# A Nanobody on a DUF3617 Family Protein: Reading a Predicted Interface One Substitution at a Time

The target is a DUF3617 family protein from Nitrospira sp., and the binder is a nanobody, a single antibody domain that reaches its target mainly through three loops, CDR1, CDR2 and CDR3. No laboratory test stands behind this account: the structures and the effects on binding are all computed by models. Residues are numbered sequentially along each chain as shown, not by an antibody scheme.

Target sequence: MQIYPCYWVFTIVSTLAFFPVSNSLAEEAIQQGQWRTTEEVLEMVNPLLAPEMIEKRKSTPMTVEFCVRSNSLETLLGVGKDKHGLCEGPINIGMGKISIQRTCTTGLGKSIQKIDGTYTPTRVERIREDTTDTPKGKIHMKTKAVIERIGGECKP

Starting design: QVQLQESGGGLVQAGGSLRLSCAVSGSNFIILYMGWYRQAPGKQREFVASIIVGDTATYRDSVKGRFTISRDNAKNTVYLQMNSLKPEDTAVYYCNAGLLDESRGFLMQQYWGQGTQVTVSS

In its modelled pose, the starting design lays all three loops on the target. From CDR1, Ile30 rests on target Met53, Leu32 on target Leu48 and Leu49, and Tyr33 on target Gly107 and Leu108. In CDR2, the Ser50 side chain hydrogen-bonds to the backbone of target Gly107, while Ile52, Val53 and Thr56 touch target Leu108, Lys136, Leu48 and Pro135. In CDR3, Leu100 meets target Leu49, the backbone of Gly105 hydrogen-bonds to target Arg57, Phe106 lies against that same arginine, Leu107 meets target Met141, and Met108 meets target Leu108. Framework residues Tyr37, Arg45 and Trp112 cover target His84 and Leu86.

Each variant below is compared with the incumbent, the best design so far. A variant predicted to bind better becomes the new incumbent; otherwise its substitution is dropped.

1. I30V, in CDR1, seems to leave predicted affinity intact, so the incumbent stays. Ile30 sits against target Met53, and Val30 keeps that contact. Both side chains are branched and greasy, so the loss of one carbon probably matters little beside a methionine.

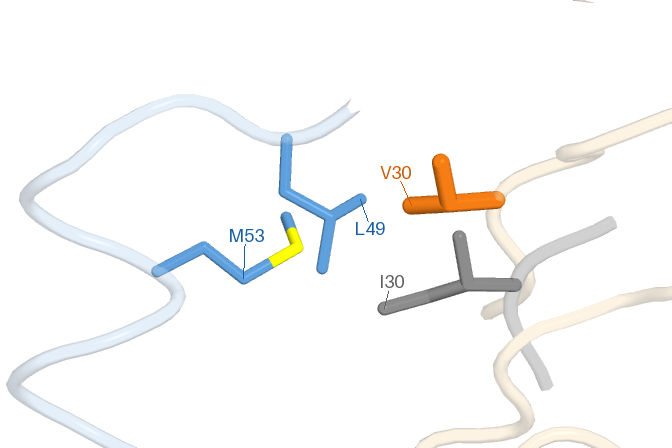
Close-up of I30V, with the old side chain in gray, the new one in orange, and target residues Leu49 and Met53 in blue. These views use one predicted model apiece and draw its polar contacts as dashes; the text goes by what most predictions agree on, which may be fewer bonds.

2. Where F106Y is made in CDR3, this binder's predicted affinity is preserved, and the incumbent stays. Phe106 lies against target Arg57, and Tyr106 does the same. The aromatic ring, common to both, is likely what counts here; the added hydroxyl finds no new partner in the model.

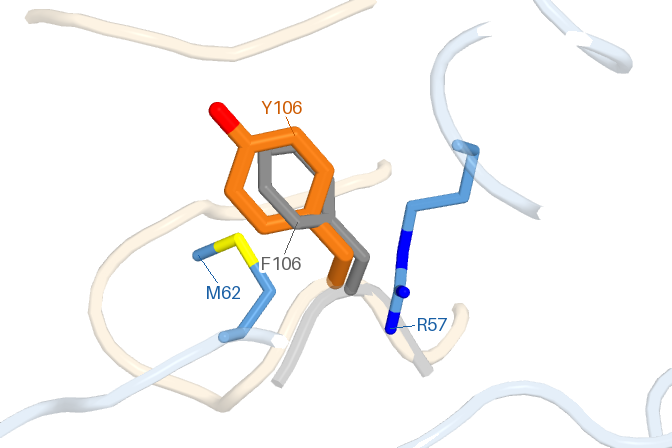
Close-up of F106Y, with target residues Arg57 and Met62 drawn.

3. As long as Y33F is included in CDR1, the binder is predicted to track the incumbent closely, and the incumbent stays. Tyr33 covers target Gly107 and Leu108; Phe33 still does, and adds target Thr106. Elsewhere, binder Val53 loses its contact with target Leu48. The ring seems to do the work at this position, with the hydroxyl dispensable.

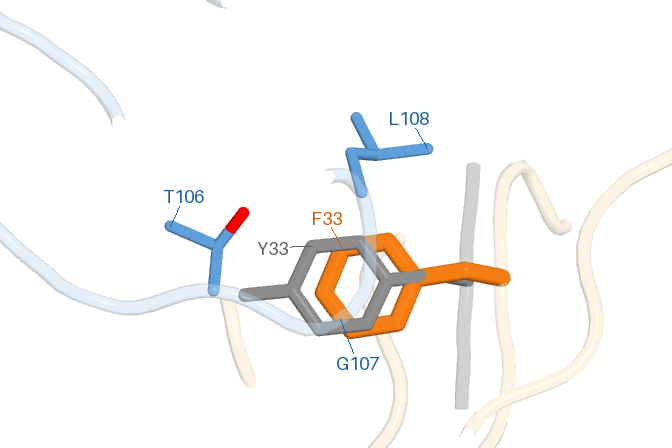
Close-up of Y33F, with target residues Thr106, Gly107 and Leu108 drawn.

4. G54E, in CDR2, seems to leave predicted affinity intact, and the incumbent stays. Gly54 makes only a marginal contact with target Lys136, whereas Glu54 forms a salt bridge with it. Opposite charges attract, but both must shed water to pair, and that cost may cancel the gain.

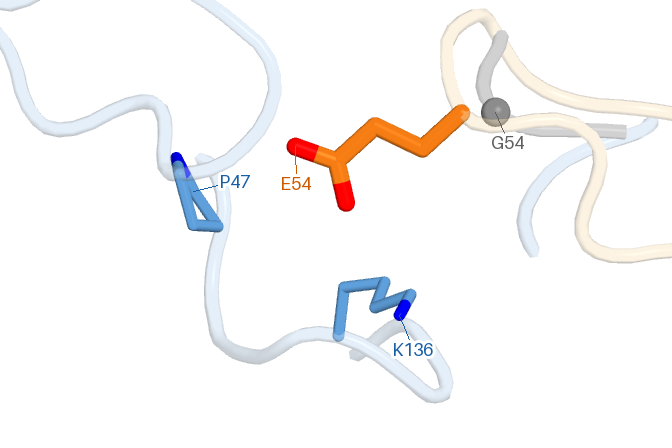
Close-up of G54E, with target residues Pro47 and Lys136 drawn.

5. Where R104L is made in CDR3, this binder's predicted affinity holds steady, and the incumbent stays. Arg104 has no stable partner on the target, and Leu104 manages only a glancing touch on target Val64. With so little contact before or after, a small effect is unsurprising.

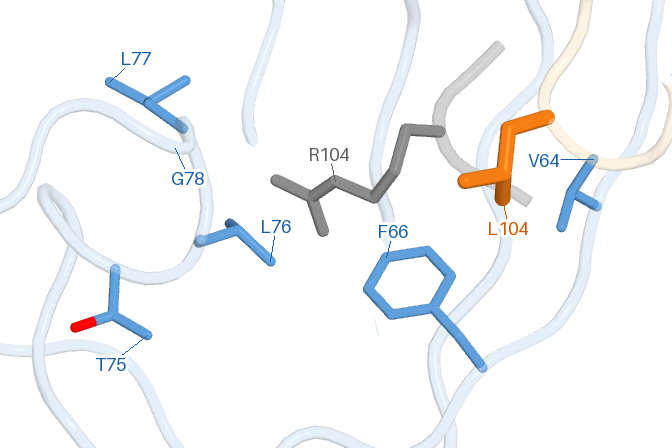
Close-up of R104L, with target residues Val64, Phe66, Thr75, Leu76, Leu77 and Gly78 drawn.

6. As long as T56N is included in CDR2, the binder is expected to perform on a par with the incumbent, which stays. Thr56 rests on target Pro135; Asn56 has only slight contact with target Pro135 and Lys136. The more polar asparagine probably suits a proline less well, yet the weaker contact carries no visible penalty.

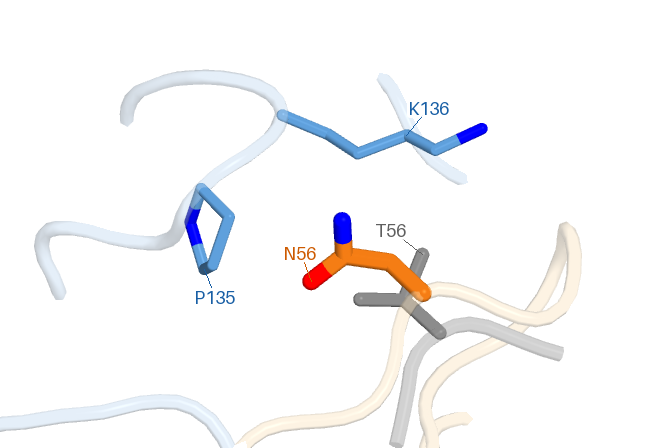
Close-up of T56N, with target residues Pro135 and Lys136 drawn.

7. L32D, in CDR1, seems to diminish predicted affinity, and the incumbent stays. Leu32 nestles against target Leu48 and Leu49. For Asp32 the model offers no pose reliable enough to read contacts from. A likely reason for the drop is that a negative charge replaces a greasy side chain in front of two leucines, which cannot repay it for leaving water.

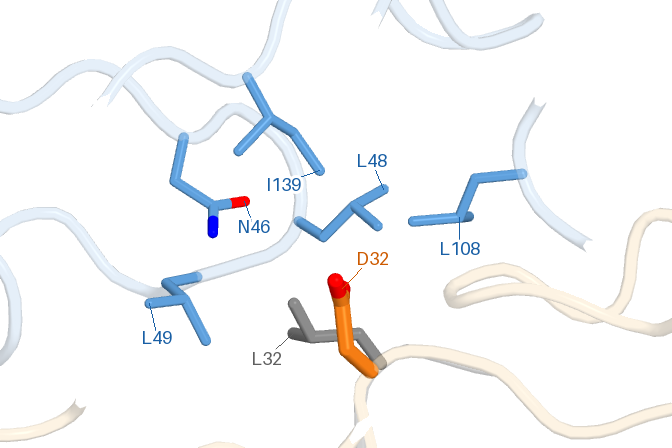
Close-up of L32D, the variant laid onto the earlier design's pose, with target residues Asn46, Leu48, Leu49, Leu108 and Ile139 drawn.

8. Where T58I is made in CDR2, this binder's predicted affinity climbs, and the variant becomes the new incumbent. Thr58 has no lasting contact with the target, while Ile58 lies against target Leu108 and Pro135. A larger, fully nonpolar side chain probably suits that greasy pair better than a small polar one.

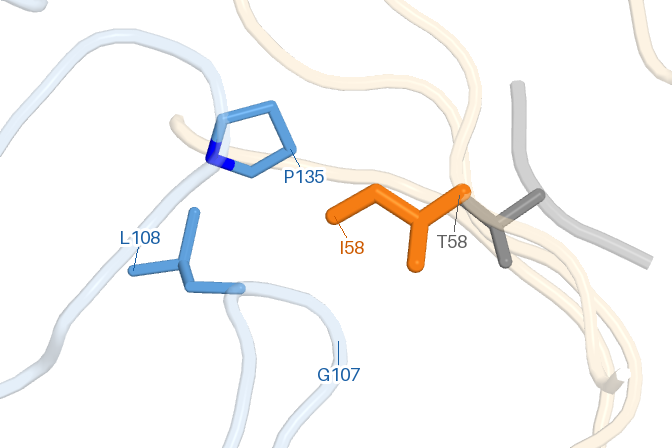
Close-up of T58I, with target residues Gly107, Leu108 and Pro135 drawn.

9. As long as I58P is included at that same CDR2 position, the binder is predicted to underperform the incumbent, which keeps Ile58. Pro58 loses the contacts with target Leu108 and Pro135. Binder Ile52 also lets go of target Lys136, though Gln110 picks up target Thr106. Proline is nonpolar too, but its compact ring probably reaches less far than isoleucine.

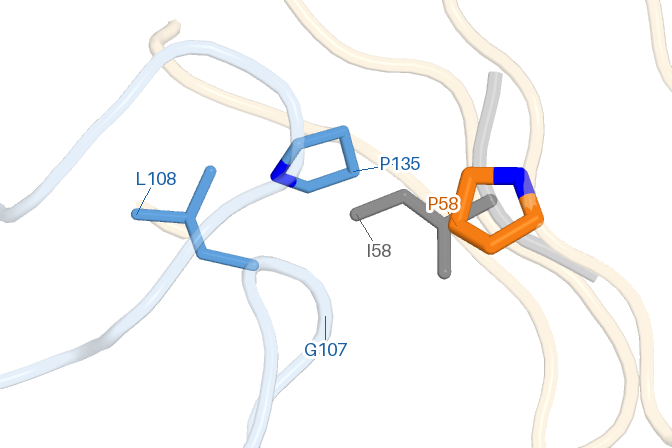
Close-up of I58P, with target residues Gly107, Leu108 and Pro135 drawn.

10. G54I, in CDR2, seems to diminish predicted affinity, and the incumbent stays. The slight contact between Gly54 and target Lys136 disappears, and Ile54 finds nothing steady in its place. Around it, Ile52 also loses Lys136, yet Leu32 gains target Leu48, Asp55 forms a salt bridge with Lys136, and Thr56 hydrogen-bonds to Lys136. Counted this way, the contacts do not explain the drop.

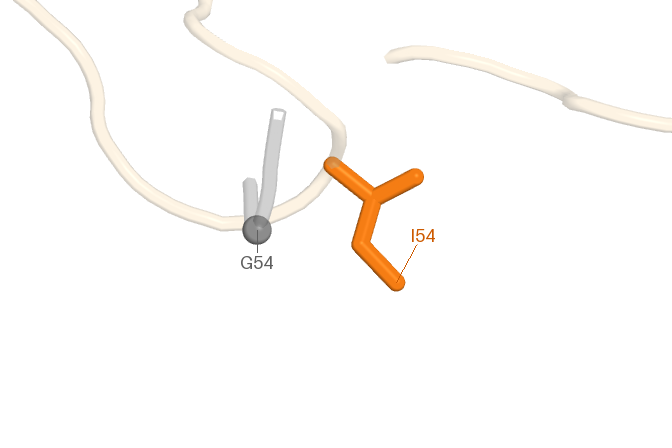
Close-up of G54I, the old binder laid onto the new pose, with no target residue close enough to be drawn.

11. Where L107R is made in CDR3, this binder's predicted affinity climbs, and the variant becomes the new incumbent, now carrying T58I + L107R. In the previous incumbent, Leu107 has no stable contact. Arg107 forms a salt bridge with target Glu39, hydrogen-bonds to target Thr143 and lies along target Arg128. It also sits near the like charges of target Arg126 and Arg128, but the attraction to Glu39 probably outweighs that repulsion. Leu32 and Met108 regain contacts with target Leu48 and Leu108.

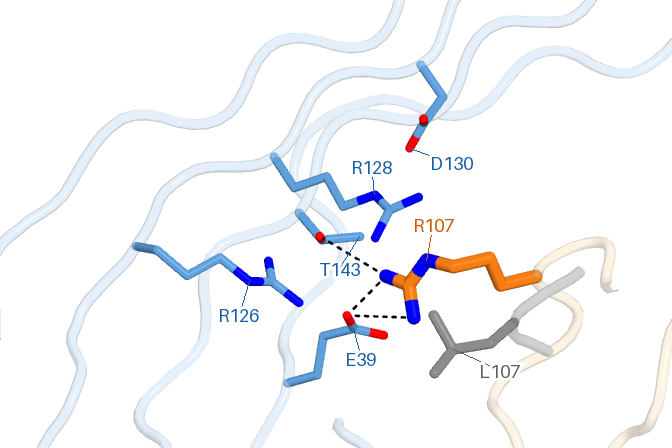
Close-up of L107R, with target residues Glu39, Arg126, Arg128, Asp130 and Thr143 drawn.

12. As long as G105Y is included in CDR3, the binder is predicted to stay level with the incumbent, which is kept. The backbone hydrogen bond from position 105 to target Arg57 survives. Tyr105 adds contact with target Met62, and its side chain hydrogen-bonds to the backbone of target Thr63. Meanwhile Arg107 loses its hydrogen bond to target Thr143, and Met108 loses target Leu108. Gains and losses may simply offset each other.

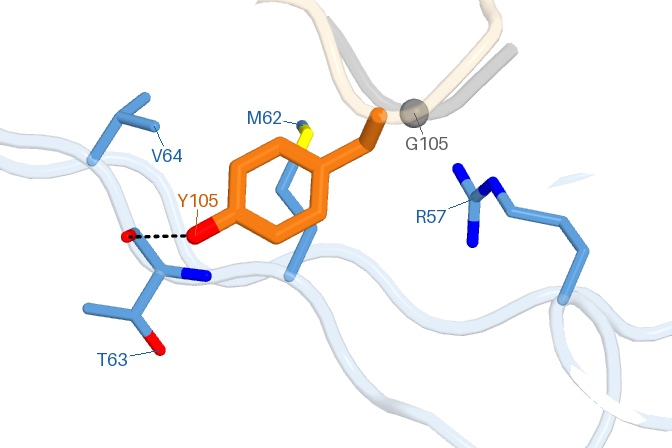
Close-up of G105Y, with target residues Arg57, Met62, Thr63 and Val64 drawn.

13. M108I, in CDR3, seems to leave predicted affinity intact, and the incumbent stays. Met108 rests on target Thr106 and Leu108, while Ile108 only grazes Leu108. Binder Phe106 gains target Met53, which may make up for the weaker contact.

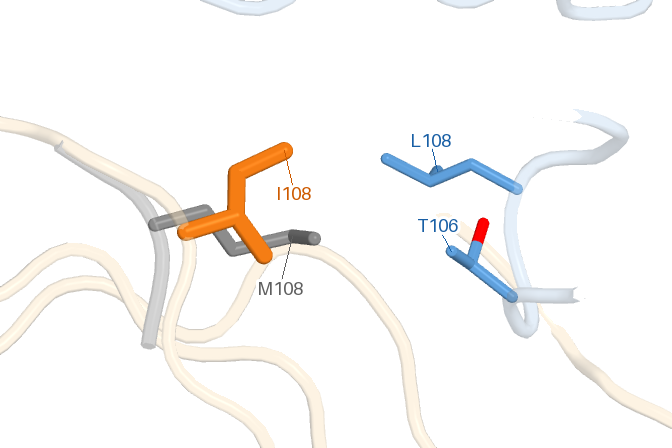
Close-up of M108I, with target residues Thr106 and Leu108 drawn.

14. Where Y33M is made in CDR1, this binder's predicted affinity slips, and the incumbent stays. Met33 still covers target Gly107 and Leu108, and Tyr37 even gains a hydrogen bond from its side chain to the backbone of Gly107. The listed contacts therefore do not account for the loss. Since Y33F was tolerated, the missing aromatic ring is a reasonable suspect.

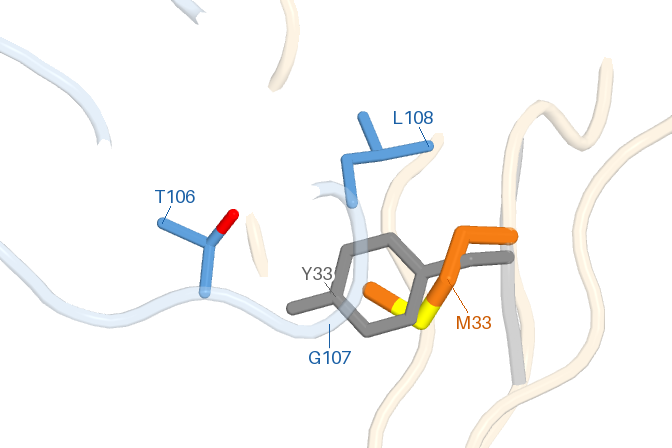
Close-up of Y33M, with target residues Thr106, Gly107 and Leu108 drawn.

15. As long as V53I is included in CDR2, the binder is predicted to match the incumbent closely, and the incumbent stays. Val53 and Ile53 both lie against target Leu48, and Phe106 gains target Met53. One extra carbon on an already greasy side chain apparently adds little.

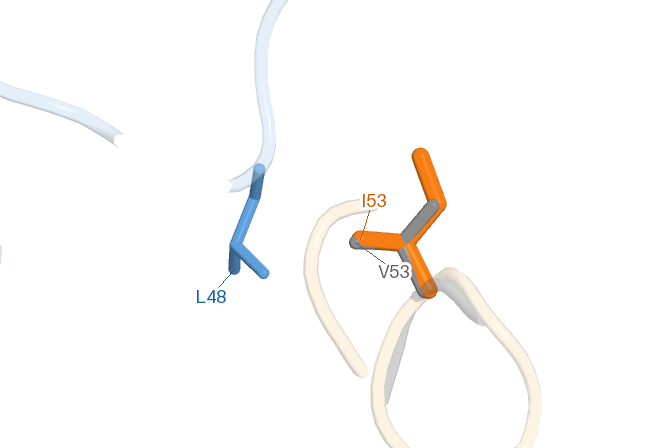
Close-up of V53I, with target residue Leu48 drawn.

16. S50T, in CDR2, seems to diminish predicted affinity, and the incumbent stays. The Ser50 side chain hydrogen-bonds to the backbone of target Gly107; Thr50 still touches that glycine but loses the bond. Tyr33 gains its own hydrogen bond to the Gly107 backbone and a contact with target Thr106, which Gln110 also touches. Against that, Thr56 and Ile58 both lose target Pro135, and Met108 loses target Leu108. Threonine keeps the hydroxyl, so its extra methyl may be what crowds this spot.

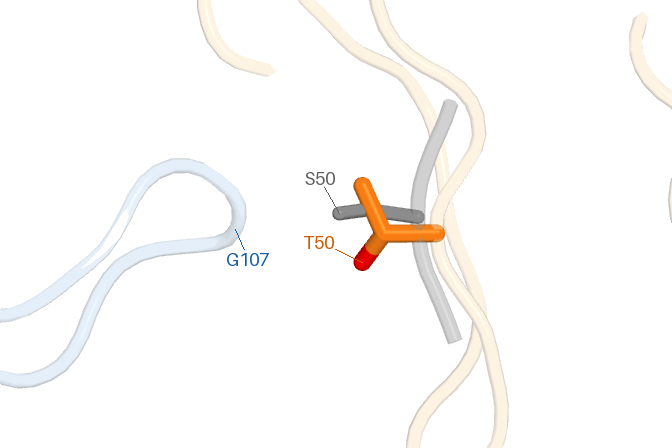
Close-up of S50T, with target residue Gly107 drawn.

17. Where L32V is made in CDR1, this binder's predicted affinity slips, and the incumbent stays. Leu32 rests on target Leu48, while Val32 shifts to target Leu108, and Thr56 loses target Pro135. Valine is just as greasy but shorter, so reach probably matters here as well as polarity.

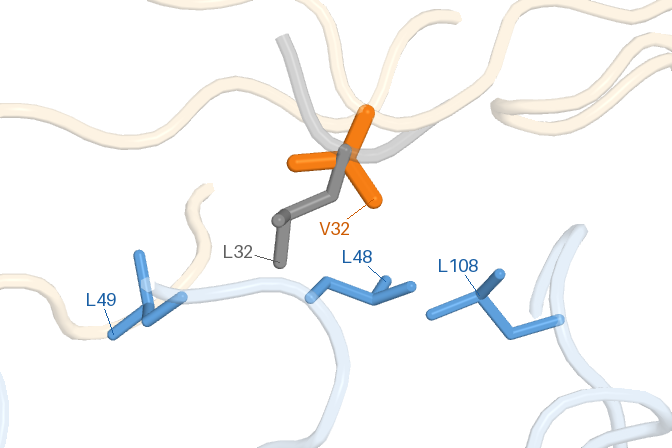
Close-up of L32V, with target residues Leu48, Leu49 and Leu108 drawn.

18. As long as L100V is included in CDR3, the binder is predicted to outbind the incumbent, and the variant takes its place. Val100 has a weaker hold on target Leu49 than Leu100 did, but Phe106 now reaches both Leu49 and target Met53. The smaller valine may leave room for the larger aromatic ring.

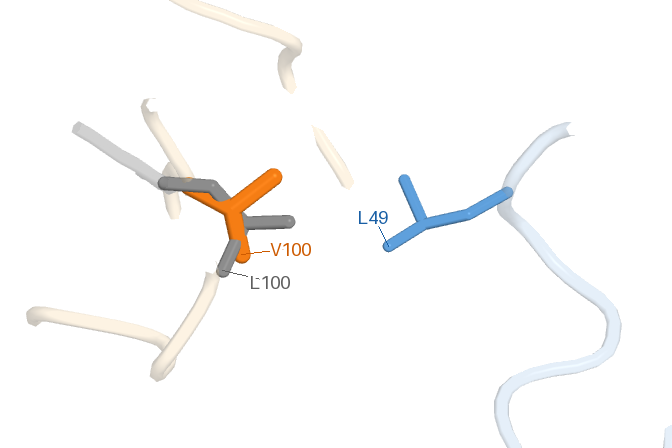
Close-up of L100V, with target residue Leu49 drawn.

The overall best design is therefore the starting nanobody with T58I + L107R + L100V, and it is predicted to bind far better than the start.

Final design: QVQLQESGGGLVQAGGSLRLSCAVSGSNFIILYMGWYRQAPGKQREFVASIIVGDTAIYRDSVKGRFTISRDNAKNTVYLQMNSLKPEDTAVYYCNAGLVDESRGFRMQQYWGQGTQVTVSS

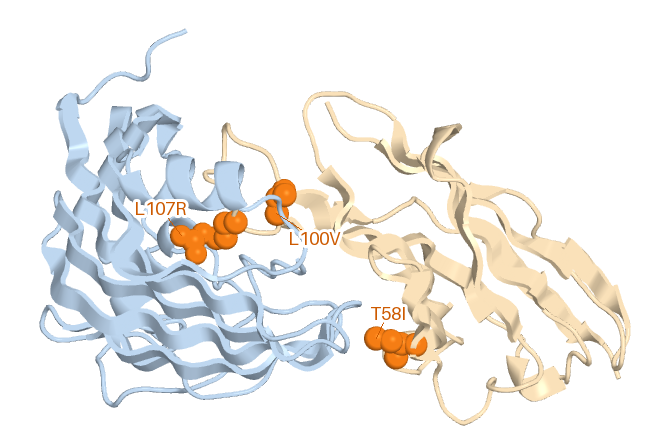
The whole final complex, with the target in pale blue, the binder in pale orange, and the side chains that differ from the start shown as orange spheres.

What does this target want from a binder? The predictions favor a greasy CDR1 and CDR2 surface over target Leu48, Leu108 and Pro135. Position 32 wants leucine: aspartate and the shorter valine both fare worse. Position 58 wants isoleucine, ahead of threonine and proline. Position 33 wants an aromatic ring, with tyrosine and phenylalanine about equal and methionine worse. Position 50 favors serine, whose small side chain bonds to the Gly107 backbone.

In CDR3, position 107 favors arginine. In the final model it pairs with target Glu39 and Asp130 despite the target arginines nearby. Position 100 favors valine over leucine, perhaps because Phe106 then settles better on Leu49, Met53 and Arg57. Contact with Met53 alone is no promise of a gain, since M108I and V53I bring it too without improving the prediction.

Other positions are more forgiving. Valine at 30, tyrosine at 106, asparagine at 56 and leucine at 104 were each neutral in the starting design; tyrosine at 105, isoleucine at 108 and isoleucine at 53 were neutral later. Position 54 accepts glutamate but not isoleucine, though those two were tried in different incumbents. Arg45, Trp112, Ile52 and Glu102 also touch the target in the final model, but none was varied, so their importance remains open.

The predictions advise against placing a negative charge before the leucines at 48 and 49, trimming Leu32, giving up the ring at 33 or adding bulk at 50. They also caution against judging a variant by its number of contacts: a new salt bridge at 54 brought no gain, while a weaker contact at 100 accompanied one.